# Interface swaps in an antibody Fv against a DUF433 protein

The target is a DUF433 domain-containing protein from Halobacteria.

Target sequence: MPVVKTDDVLGGDPRLEGRRVSVLHVAELVRTGYSPAYVADQFALSLAEVHEAMAYYYDNPDEMDALRERDAEVEEELRDRSNAPTKPA

Starting Fv, numbered sequentially along each chain: VH: EVQLVQSGAEVKKPGESLKISCKGSGYTFTKYFIGWVRQMPGKGLEWMGMILAGALLTYYSEKFKVQVTISADKSISTAYLQWSSLKASDTAMYYCARNRPGRPFVYAYWGQGTLVTVSS VL: DIVMTQTPLSLSVTPGQPASISCRSSQSLQDSNDNNFLHWYLQKPGQSPQLLIYEASNRASGVPDRFSGSGSGTDFTLKISRVEAEDVGVYYCMQTMYSIRTFGQGTKVEIK

Structure prediction before any mutation:
């Protein structure tokens, strides 16, 4: 199976086997209008690998939503710290 | 707000090593690319390479592939550009930049630049 | 190798007048989905570059509507409908169609 998870790579997020770019990195580009061939060229992936990432993305919508939600919660925390008053003292 | 703060200016001699930094704040550092752009004195902009910090995944311009190393430390939200042996021709301003959401090669946020001067 | 050619290399403009900068590439910057991977940046004197236009015609956040981009394939244009003093600097086009990302040589815009 070309999609794998490894704890110390992208925090265990799904990625293509032998690659360090995530399924979401690939899928968000294709979903928002980039051609699969362009994405393949830019990340040094085969076209088949791009299509495998898209297949995983569409087959696992709850997992993809959960990953987005986790990332949104982390960004919200970072914005809150960035907007906090200056350092104490 | 998204900020990229680069390390201060450097004055070095040929043959010395150097590592300059770009610290990101106000966003999820691991989700975005940081690109590096060189501007030699009086010259235009040159794309050097980029890193996806969450994966430590790097892409290099062929011109710079053997000249520099791009890296990151996720724990401190910092990307690095590094030379093992500087040359006088490395004298330039170096910018880091973060991509626009959903557009990995479109740089919407830029650091203030790090001037590197290499002279004997 | 992708050659990015900007014309003119230098431009002196009376305030309030229009300006137009051309960017031409040696190969098409258009993918099979009709995306054009050509972007425009402004570097004001003493400042970092800033994004103006991405993918030929999309204004970046906060960029005034007097800036517009057009073109496709190999020929692209940045227009400033009414040049203001704050518009001085060097304008760069950048291609990201190919894995070797390339800037144009820059167009310096000055107020006359």
């Amino acid at each position: 199976m070309p999609v794998v998870k490894t704890d110390d790579v992208l925090g265990g997020d799904p990625r293509l086997e032998g690659r360090r770019v995530s399924v979401l990195h690939v899928a968000e580009l294709v979903r928002t209008g980039y051609s699969p061939a362009y994405v393949a060229d830019q990340f040094a992936l085969s076209l088949a690998e791009v299509h495998e990432a898209m297949a995983y993305y569409y087959d696992n919508p709850d997992e993809m939503d959960a990953l987005r939600e986790r990332d949104a919660e982390v960004e919200e925390e970072l914005r809150d710290r960035s907007n906090a008053p200056t350092k104490p003292a | 707000e998204v900020q990229l703060v680069q390390s201060g200016a450097e004055v070095k001699k040929p043959g010395e090593s150097l590592k300059i930094s770009c610290k990101g704040s106000g966003y999820t550092f691991t989700k975005y690319f940081i690109g590096w752009v060189r501007q030699m004195p009086g010259k235009g902009l040159e794309w050097m390479g980029m890193i996806l910090a969450g994966a430590l995944l790097t892409y290099y311009s062929e011109k710079f592939k053997v000249q520099v190393t791009i890296s990151a430390d996720k724990s401190i939200s910092t990307a690095y550009l590094q030379w093992s042996s500087l040359k006088a021709s490395d004298t330039a301003m170096y910018y880091c930049a973060r991509n626009r959401p959903g557009r990995p090669f479109v740089y919407a946020y830029w650091g203030q630049g790090t001037l590197v001067t290499v002279s004997s | 190798d992708i050659v990015m050619t900007q014309t003119p290399l230098s431009l002196s403009v009376t305030p309030g007048q229009p300006a137009s900068i051309s960017c031409r590439s040696s190969q098409s910057l258009q993918d099979s989905n009709d995306n054009n991977f050509l972007h425009w940046y402004l570097q004001k004197p003493g400042q970092s570059p800033q994004l103006l236009i991405y993918e030929a015609s999309n204004r970046a956040s906060g960029v005034p509507d007097r800036f517009s981009g057009s073109g496709s394939g190999t020929d692209f244009t940045l227009k400033i409908s009414r040049v203001e003093a704050e518009d001085v600097g060097v304008y760069y086009c950048m291609q990201t169609m190919y894995s070797i990302r390339t800037f144009g040589q820059g167009t310096k815009v000055e107020i006359k």

All structures are predicted, and every binding outcome is computed from their interfaces rather than measured.

## CDR-H3 and the surrounding loops

Candidate 1 combines VH F105A and VL M97W. In the starting design, which serves as the first parent, both old residues rest against target Y38 and also contact target Q42. The predicted effect is strongly negative. No reliable pose emerges, so the new contacts are unknown. Losing the phenyl ring may leave a cavity and tryptophan may crowd the same patch, but their effects cannot be separated.

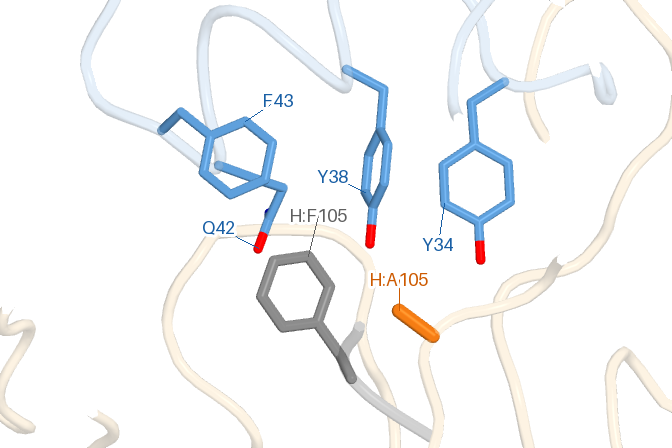
VH F105A overlaid on the parent's pose, with the old side chain gray, the new one orange, and target Y34, Y38, Q42 and F43 blue. In every panel, a dashed line is a polar contact in that particular model; only those that persist from model to model count as bonds in the text.

Candidate 2 pairs VH T28R with VL R101G. The threonine lies against target E75, and the arginine hydrogen-bonds to target Q42. The modelled interaction is essentially unchanged, and the parent stays. VH R28 forms a salt bridge with target D71 and touches target V74, but also approaches the like charge of target R70. VL G101 makes no lasting contact, while nearby backbone hydrogen bonds to target Q42 rearrange. Gains and losses may cancel.

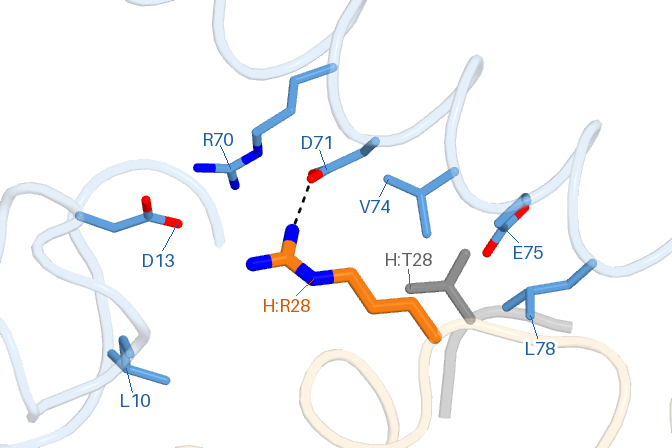
VH T28R with target R70, D71, V74 and E75.

In candidate 3, VH F105H and VL F37Y alter rings that both meet target Y38, the former also touching target Q42 and the latter target Y34. The modelled interaction gets weaker, and the Fv cannot be placed with confidence. Both swaps add polarity to an aromatic cluster, which could be costly if the new groups find no hydrogen-bond partners.

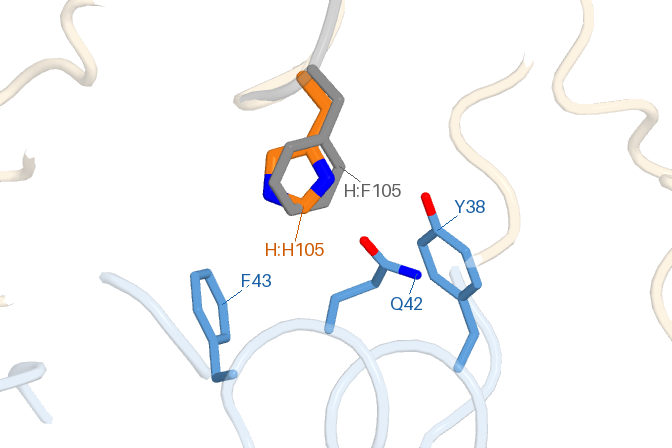
VH F105H superimposed on the parent's pose beside target Y38, Q42 and F43.

Candidate 4 carries VH A55L and VL D31V. The alanine sits against target L10 and R20, with a backbone hydrogen bond to the latter, and the aspartate hydrogen-bonds to the side chain and backbone of target S35. Here the predicted effect is negative, with no dependable pose. Leucine may be too bulky, and valine cannot reproduce the aspartate's side-chain hydrogen bonds. Either could be responsible.

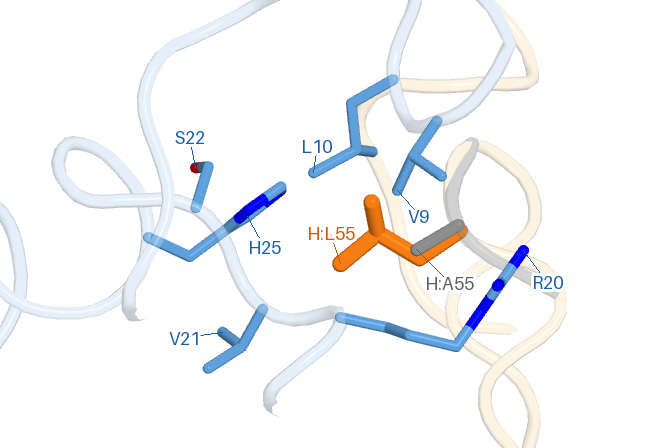
VH A55L overlaid on the parent's pose near target L10, R20, V21 and H25.

Candidate 5 makes the single swap VH F105S, removing the ring that lies against target Y38 and Q42. The modelled interaction weakens and the pose is uncertain. This loss belongs to one position, and it suggests that a small polar side chain cannot replace the ring's broad nonpolar surface.

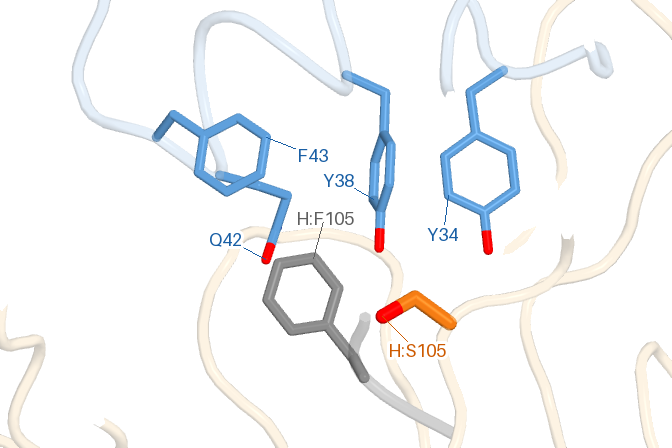
VH F105S laid onto the parent's pose with target Y34, Y38, Q42 and F43.

## CDR-L3 and CDR-H1

Candidate 6 introduces VL Y98R where the tyrosine only grazes target Q42. The predicted effect is positive, and this design becomes the parent. VL R98 forms a salt bridge with target D41, so a long, positively charged side chain probably helps by reaching that carboxylate. Contacts also shift elsewhere, with VH L56 meeting target R20 and VH L57 moving from target R20 to F43.

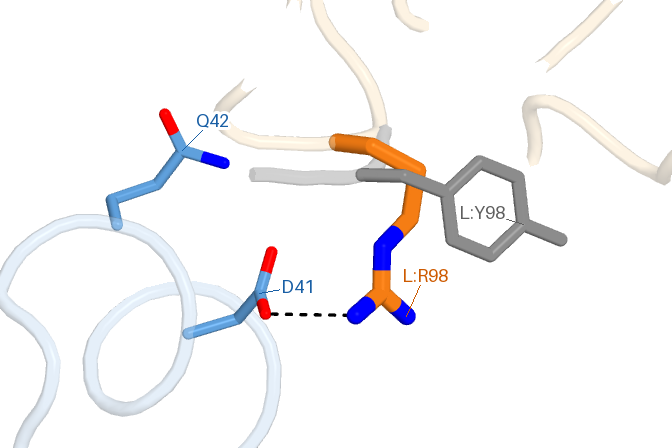
VL Y98R beside target D41 and Q42.

Candidate 7 carries VH Y32K, replacing a tyrosine that hydrogen-bonds to target E75. Its predicted effect is neutral, and the swap is not kept. The lysine makes a salt bridge with the same glutamate, while VH E1 loses contact with target S82 and A84. Exchanging one polar interaction for another apparently adds little.

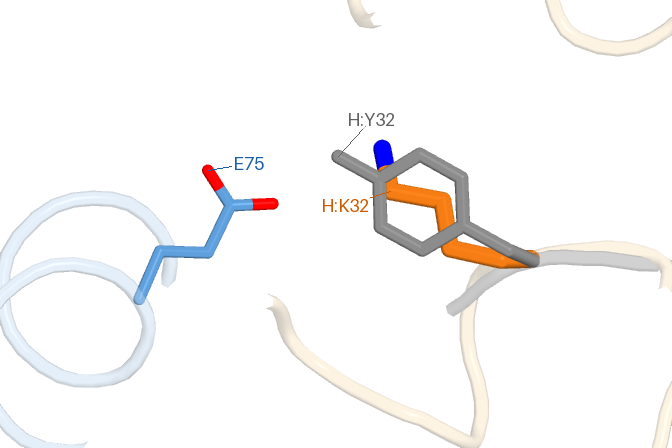
VH Y32K beside target E75.

In candidate 8, VL S99T replaces a serine in marginal contact with target D41 and Q42. The modelled interaction gets stronger, and the swap joins VL Y98R in the parent. Threonine fits against both target residues, probably because its extra methyl group fills a small gap. VH F105 also gains contact with target Y34 and F43, although VL M97 no longer rests on target Y38.

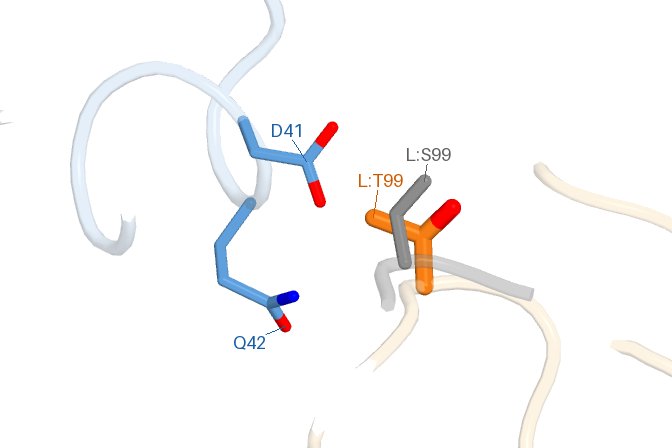
VL S99T with target D41 and Q42.

## CDR-H2 and CDR-H3

Candidate 9 combines VH G54E and VH P101Y. The glycine backbone hydrogen-bonds to target R20, whereas the proline has no consistent partner. The modelled interaction holds about level, so the parent is retained. VH E54 touches target L10 and hydrogen-bonds to its backbone, and VH Y101 only skims target L24, E28 and D71. The loss of hydrogen bonds from VH E1 to target R79 and N83 may offset these additions.

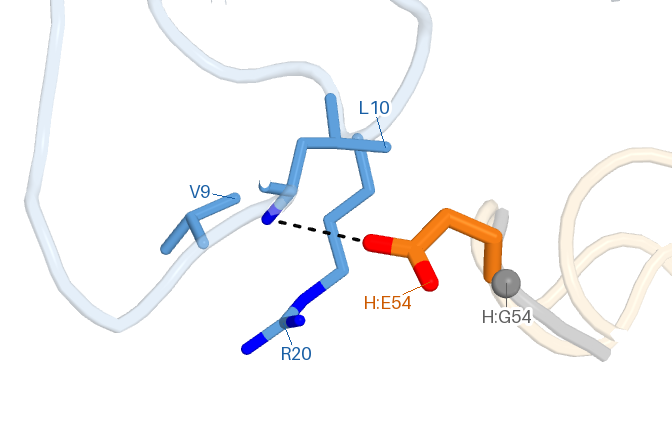
VH G54E near target V9, L10 and R20.

Candidate 10 makes the adjacent swaps VH R100G and VH P101L, where neither old residue steadily touches the target. The predicted effect is positive, and both pass into the parent. VH G100 remains out of contact and VH L101 merely brushes target H25 and L29, so direct contacts explain little. Adding glycine and removing proline may let the loop settle differently, though neither swap can be credited alone. Elsewhere, hydrogen bonds appear from the VH K31 backbone to target H25 and from VL T99 to target Q42.

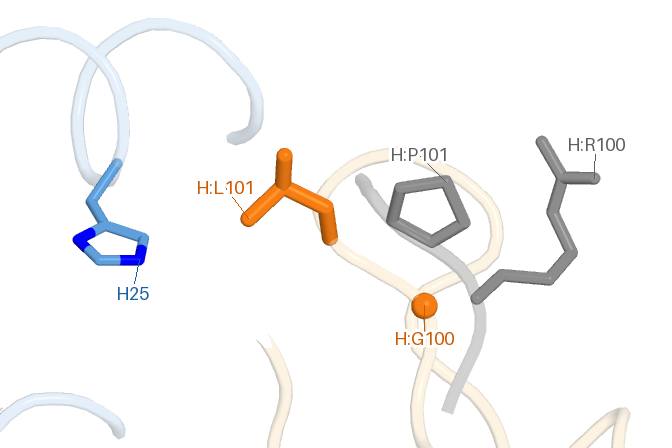
VH R100G and VH P101L with target H25.

Candidate 11 applies VH G54E alone, at a glycine that now lightly touches target L10 and R20. The predicted effect is neutral, and the parent stands. VH E54 leans on target L10 and makes a backbone hydrogen bond to target R20, but no salt bridge forms. VH K31 also comes near the like charge of target R70, which may cancel any benefit.

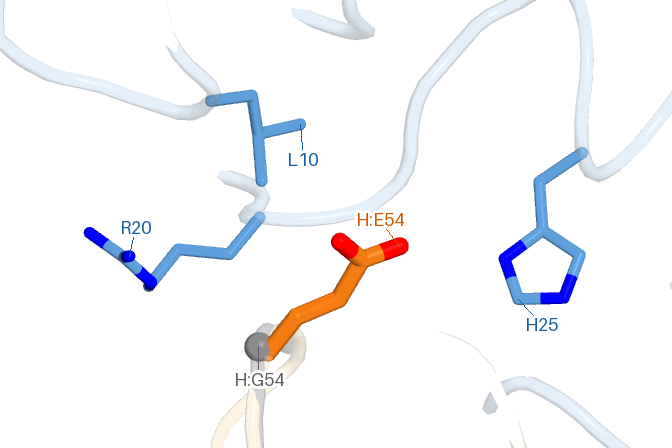
VH G54E with target L10, R20 and H25.

## CDR-H1, CDR-L1 and the CDR3 loops

Candidate 12 pairs VH Y32S with VL S32R. The tyrosine lies against target E75 and hydrogen-bonds to it, while the serine just reaches target S35. The modelled interaction gets much weaker. VH S32 has no stable contact, VH T28 also loses its hydrogen bonds to target E75, and VL R32 still only grazes target S35. Disruption around target E75 is a plausible cause, although the VL swap may contribute.

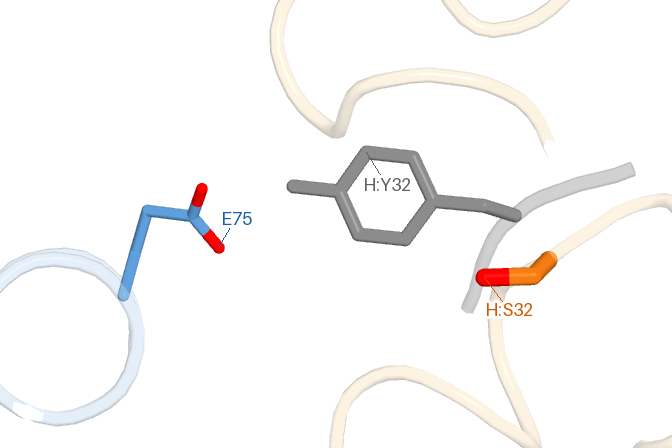
VH Y32S beside target E75.

Candidate 13 carries VH G26L and VH F105I. The glycine skirts target E75, L78, R79 and S82, and the phenylalanine now nestles among target L29, Y34, Y38, Q42 and F43. Together their predicted effect is negative. VH L26 finds no steady partner, and VH I105 keeps target L29, Y34 and F43 but loses Y38 and Q42. Hydrophobicity without the ring's reach may be insufficient, though weakened contacts between CDR-H1 and target E75 could also matter.

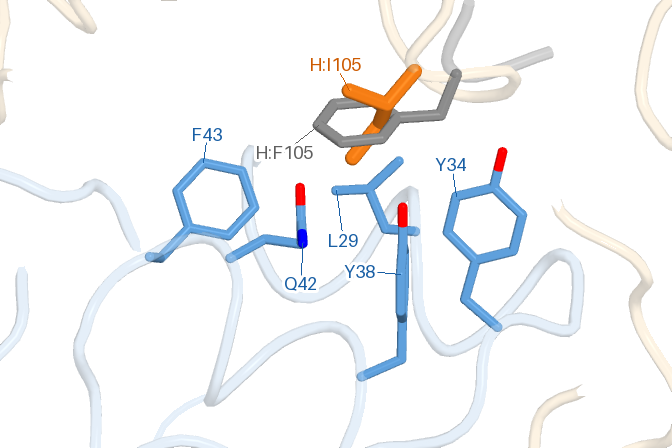
VH F105I among target L29, Y34, Y38, Q42 and F43.

Candidate 14 combines the reversion VH L101P with VL N33Q. The leucine brushes target H25 and L29, and the asparagine touches target S35 while hydrogen-bonding to the backbone of target G33. The result is a weaker modelled interaction. Proline makes no lasting contact, and glutamine keeps target S35 but loses the hydrogen bond, perhaps because it is too long. The hydrogen bonds gained in candidate 10 also disappear, so either swap could be at fault.

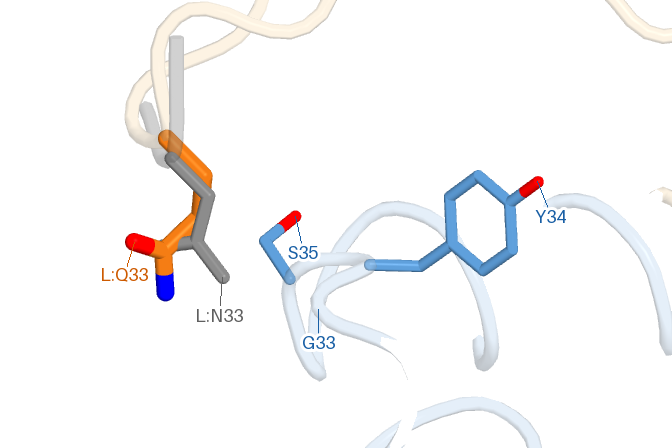
VL N33Q beside target G33, Y34 and S35.

In candidate 15, VH R103G accompanies VL N33K. The arginine lies along target T32 and Y34 and hydrogen-bonds to the backbone of the former, while the asparagine contacts target G33 and S35 as before. The predicted effect is negative. VH G103 scarcely reaches target Y34, and VL K33 touches target S35 without bonding to G33. A looser hold on this stretch of backbone is a likely reason, and VH Y32 also loses target E75.

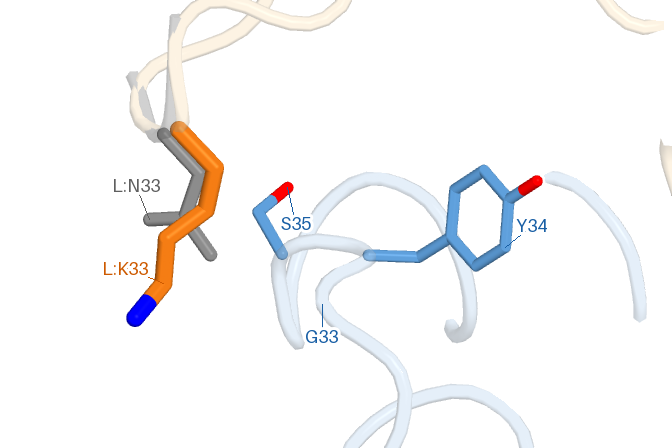
VL N33K with target G33, Y34 and S35.

Candidate 16 pairs VH G26E with VL T99K. The glycine lightly contacts the target helix from E75 to S82, and the threonine hydrogen-bonds to target Q42. The modelled interaction becomes far weaker. VH E26 only grazes target L78 and R81, and VL K99 loses the hydrogen bond without forming a salt bridge to target D41. Hydrogen bonds from VH T28 and VH Y32 to target E75 are also lost. Lysine may fit poorly where threonine sat, but the two swaps are not separated.

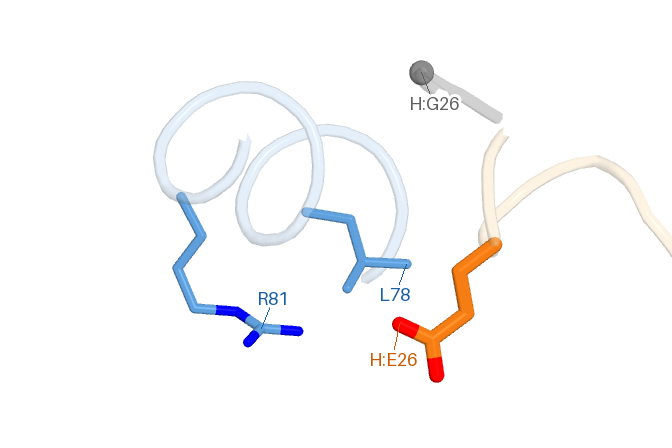
VH G26E near target L78 and R81, with the parent laid onto the candidate's pose.

## The whole interface

The best design is candidate 10, which carries VH R100G, VH P101L, VL Y98R and VL S99T. Its modelled interaction is far stronger than that of the starting design, and its interface is predicted with confidence.

Final sequence: VH: EVQLVQSGAEVKKPGESLKISCKGSGYTFTKYFIGWVRQMPGKGLEWMGMILAGALLTYYSEKFKVQVTISADKSISTAYLQWSSLKASDTAMYYCARNGLGRPFVYAYWGQGTLVTVSS VL: DIVMTQTPLSLSVTPGQPASISCRSSQSLQDSNDNNFLHWYLQKPGQSPQLLIYEASNRASGVPDRFSGSGSGTDFTLKISRVEAEDVGVYYCMQTMRTIRTFGQGTKVEIK

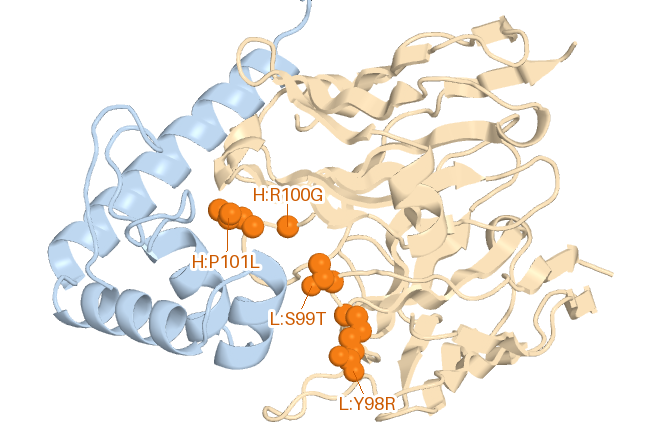
The final complex, with the target pale blue, the binder pale orange and the side chains that differ from the start as orange spheres.

The predictions favor an aromatic core against target L29, Y34, Y38 and F43, built around VH F105 and supported by VH F33, VH L52, VH L57 and VL F37. Every candidate that replaces VH F105 has a weaker modelled interaction, although only serine is tested alone.

Around this core, they favor well-placed polar groups: VH R103 and VL N33 at the backbone of target T32 and G33, and VH T28 and VH Y32 at target E75. Lysine at VH position 32 also reaches that glutamate and does about as well. Near target D41 and Q42, single swaps support arginine at VL position 98 and a compact threonine at VL position 99, although the arginine's salt bridge is not among the final design's steady contacts. VH G100 and VH L101 are favored as a pair, possibly through loop shape.

The predictions argue against shrinking the central ring or making it polar. On the less certain evidence of paired swaps, they also disfavor lengthening VL N33 or VL T99 and shortening VH Y32 or VH R103. New contacts alone, such as those from VH G54E, do not ensure a predicted gain.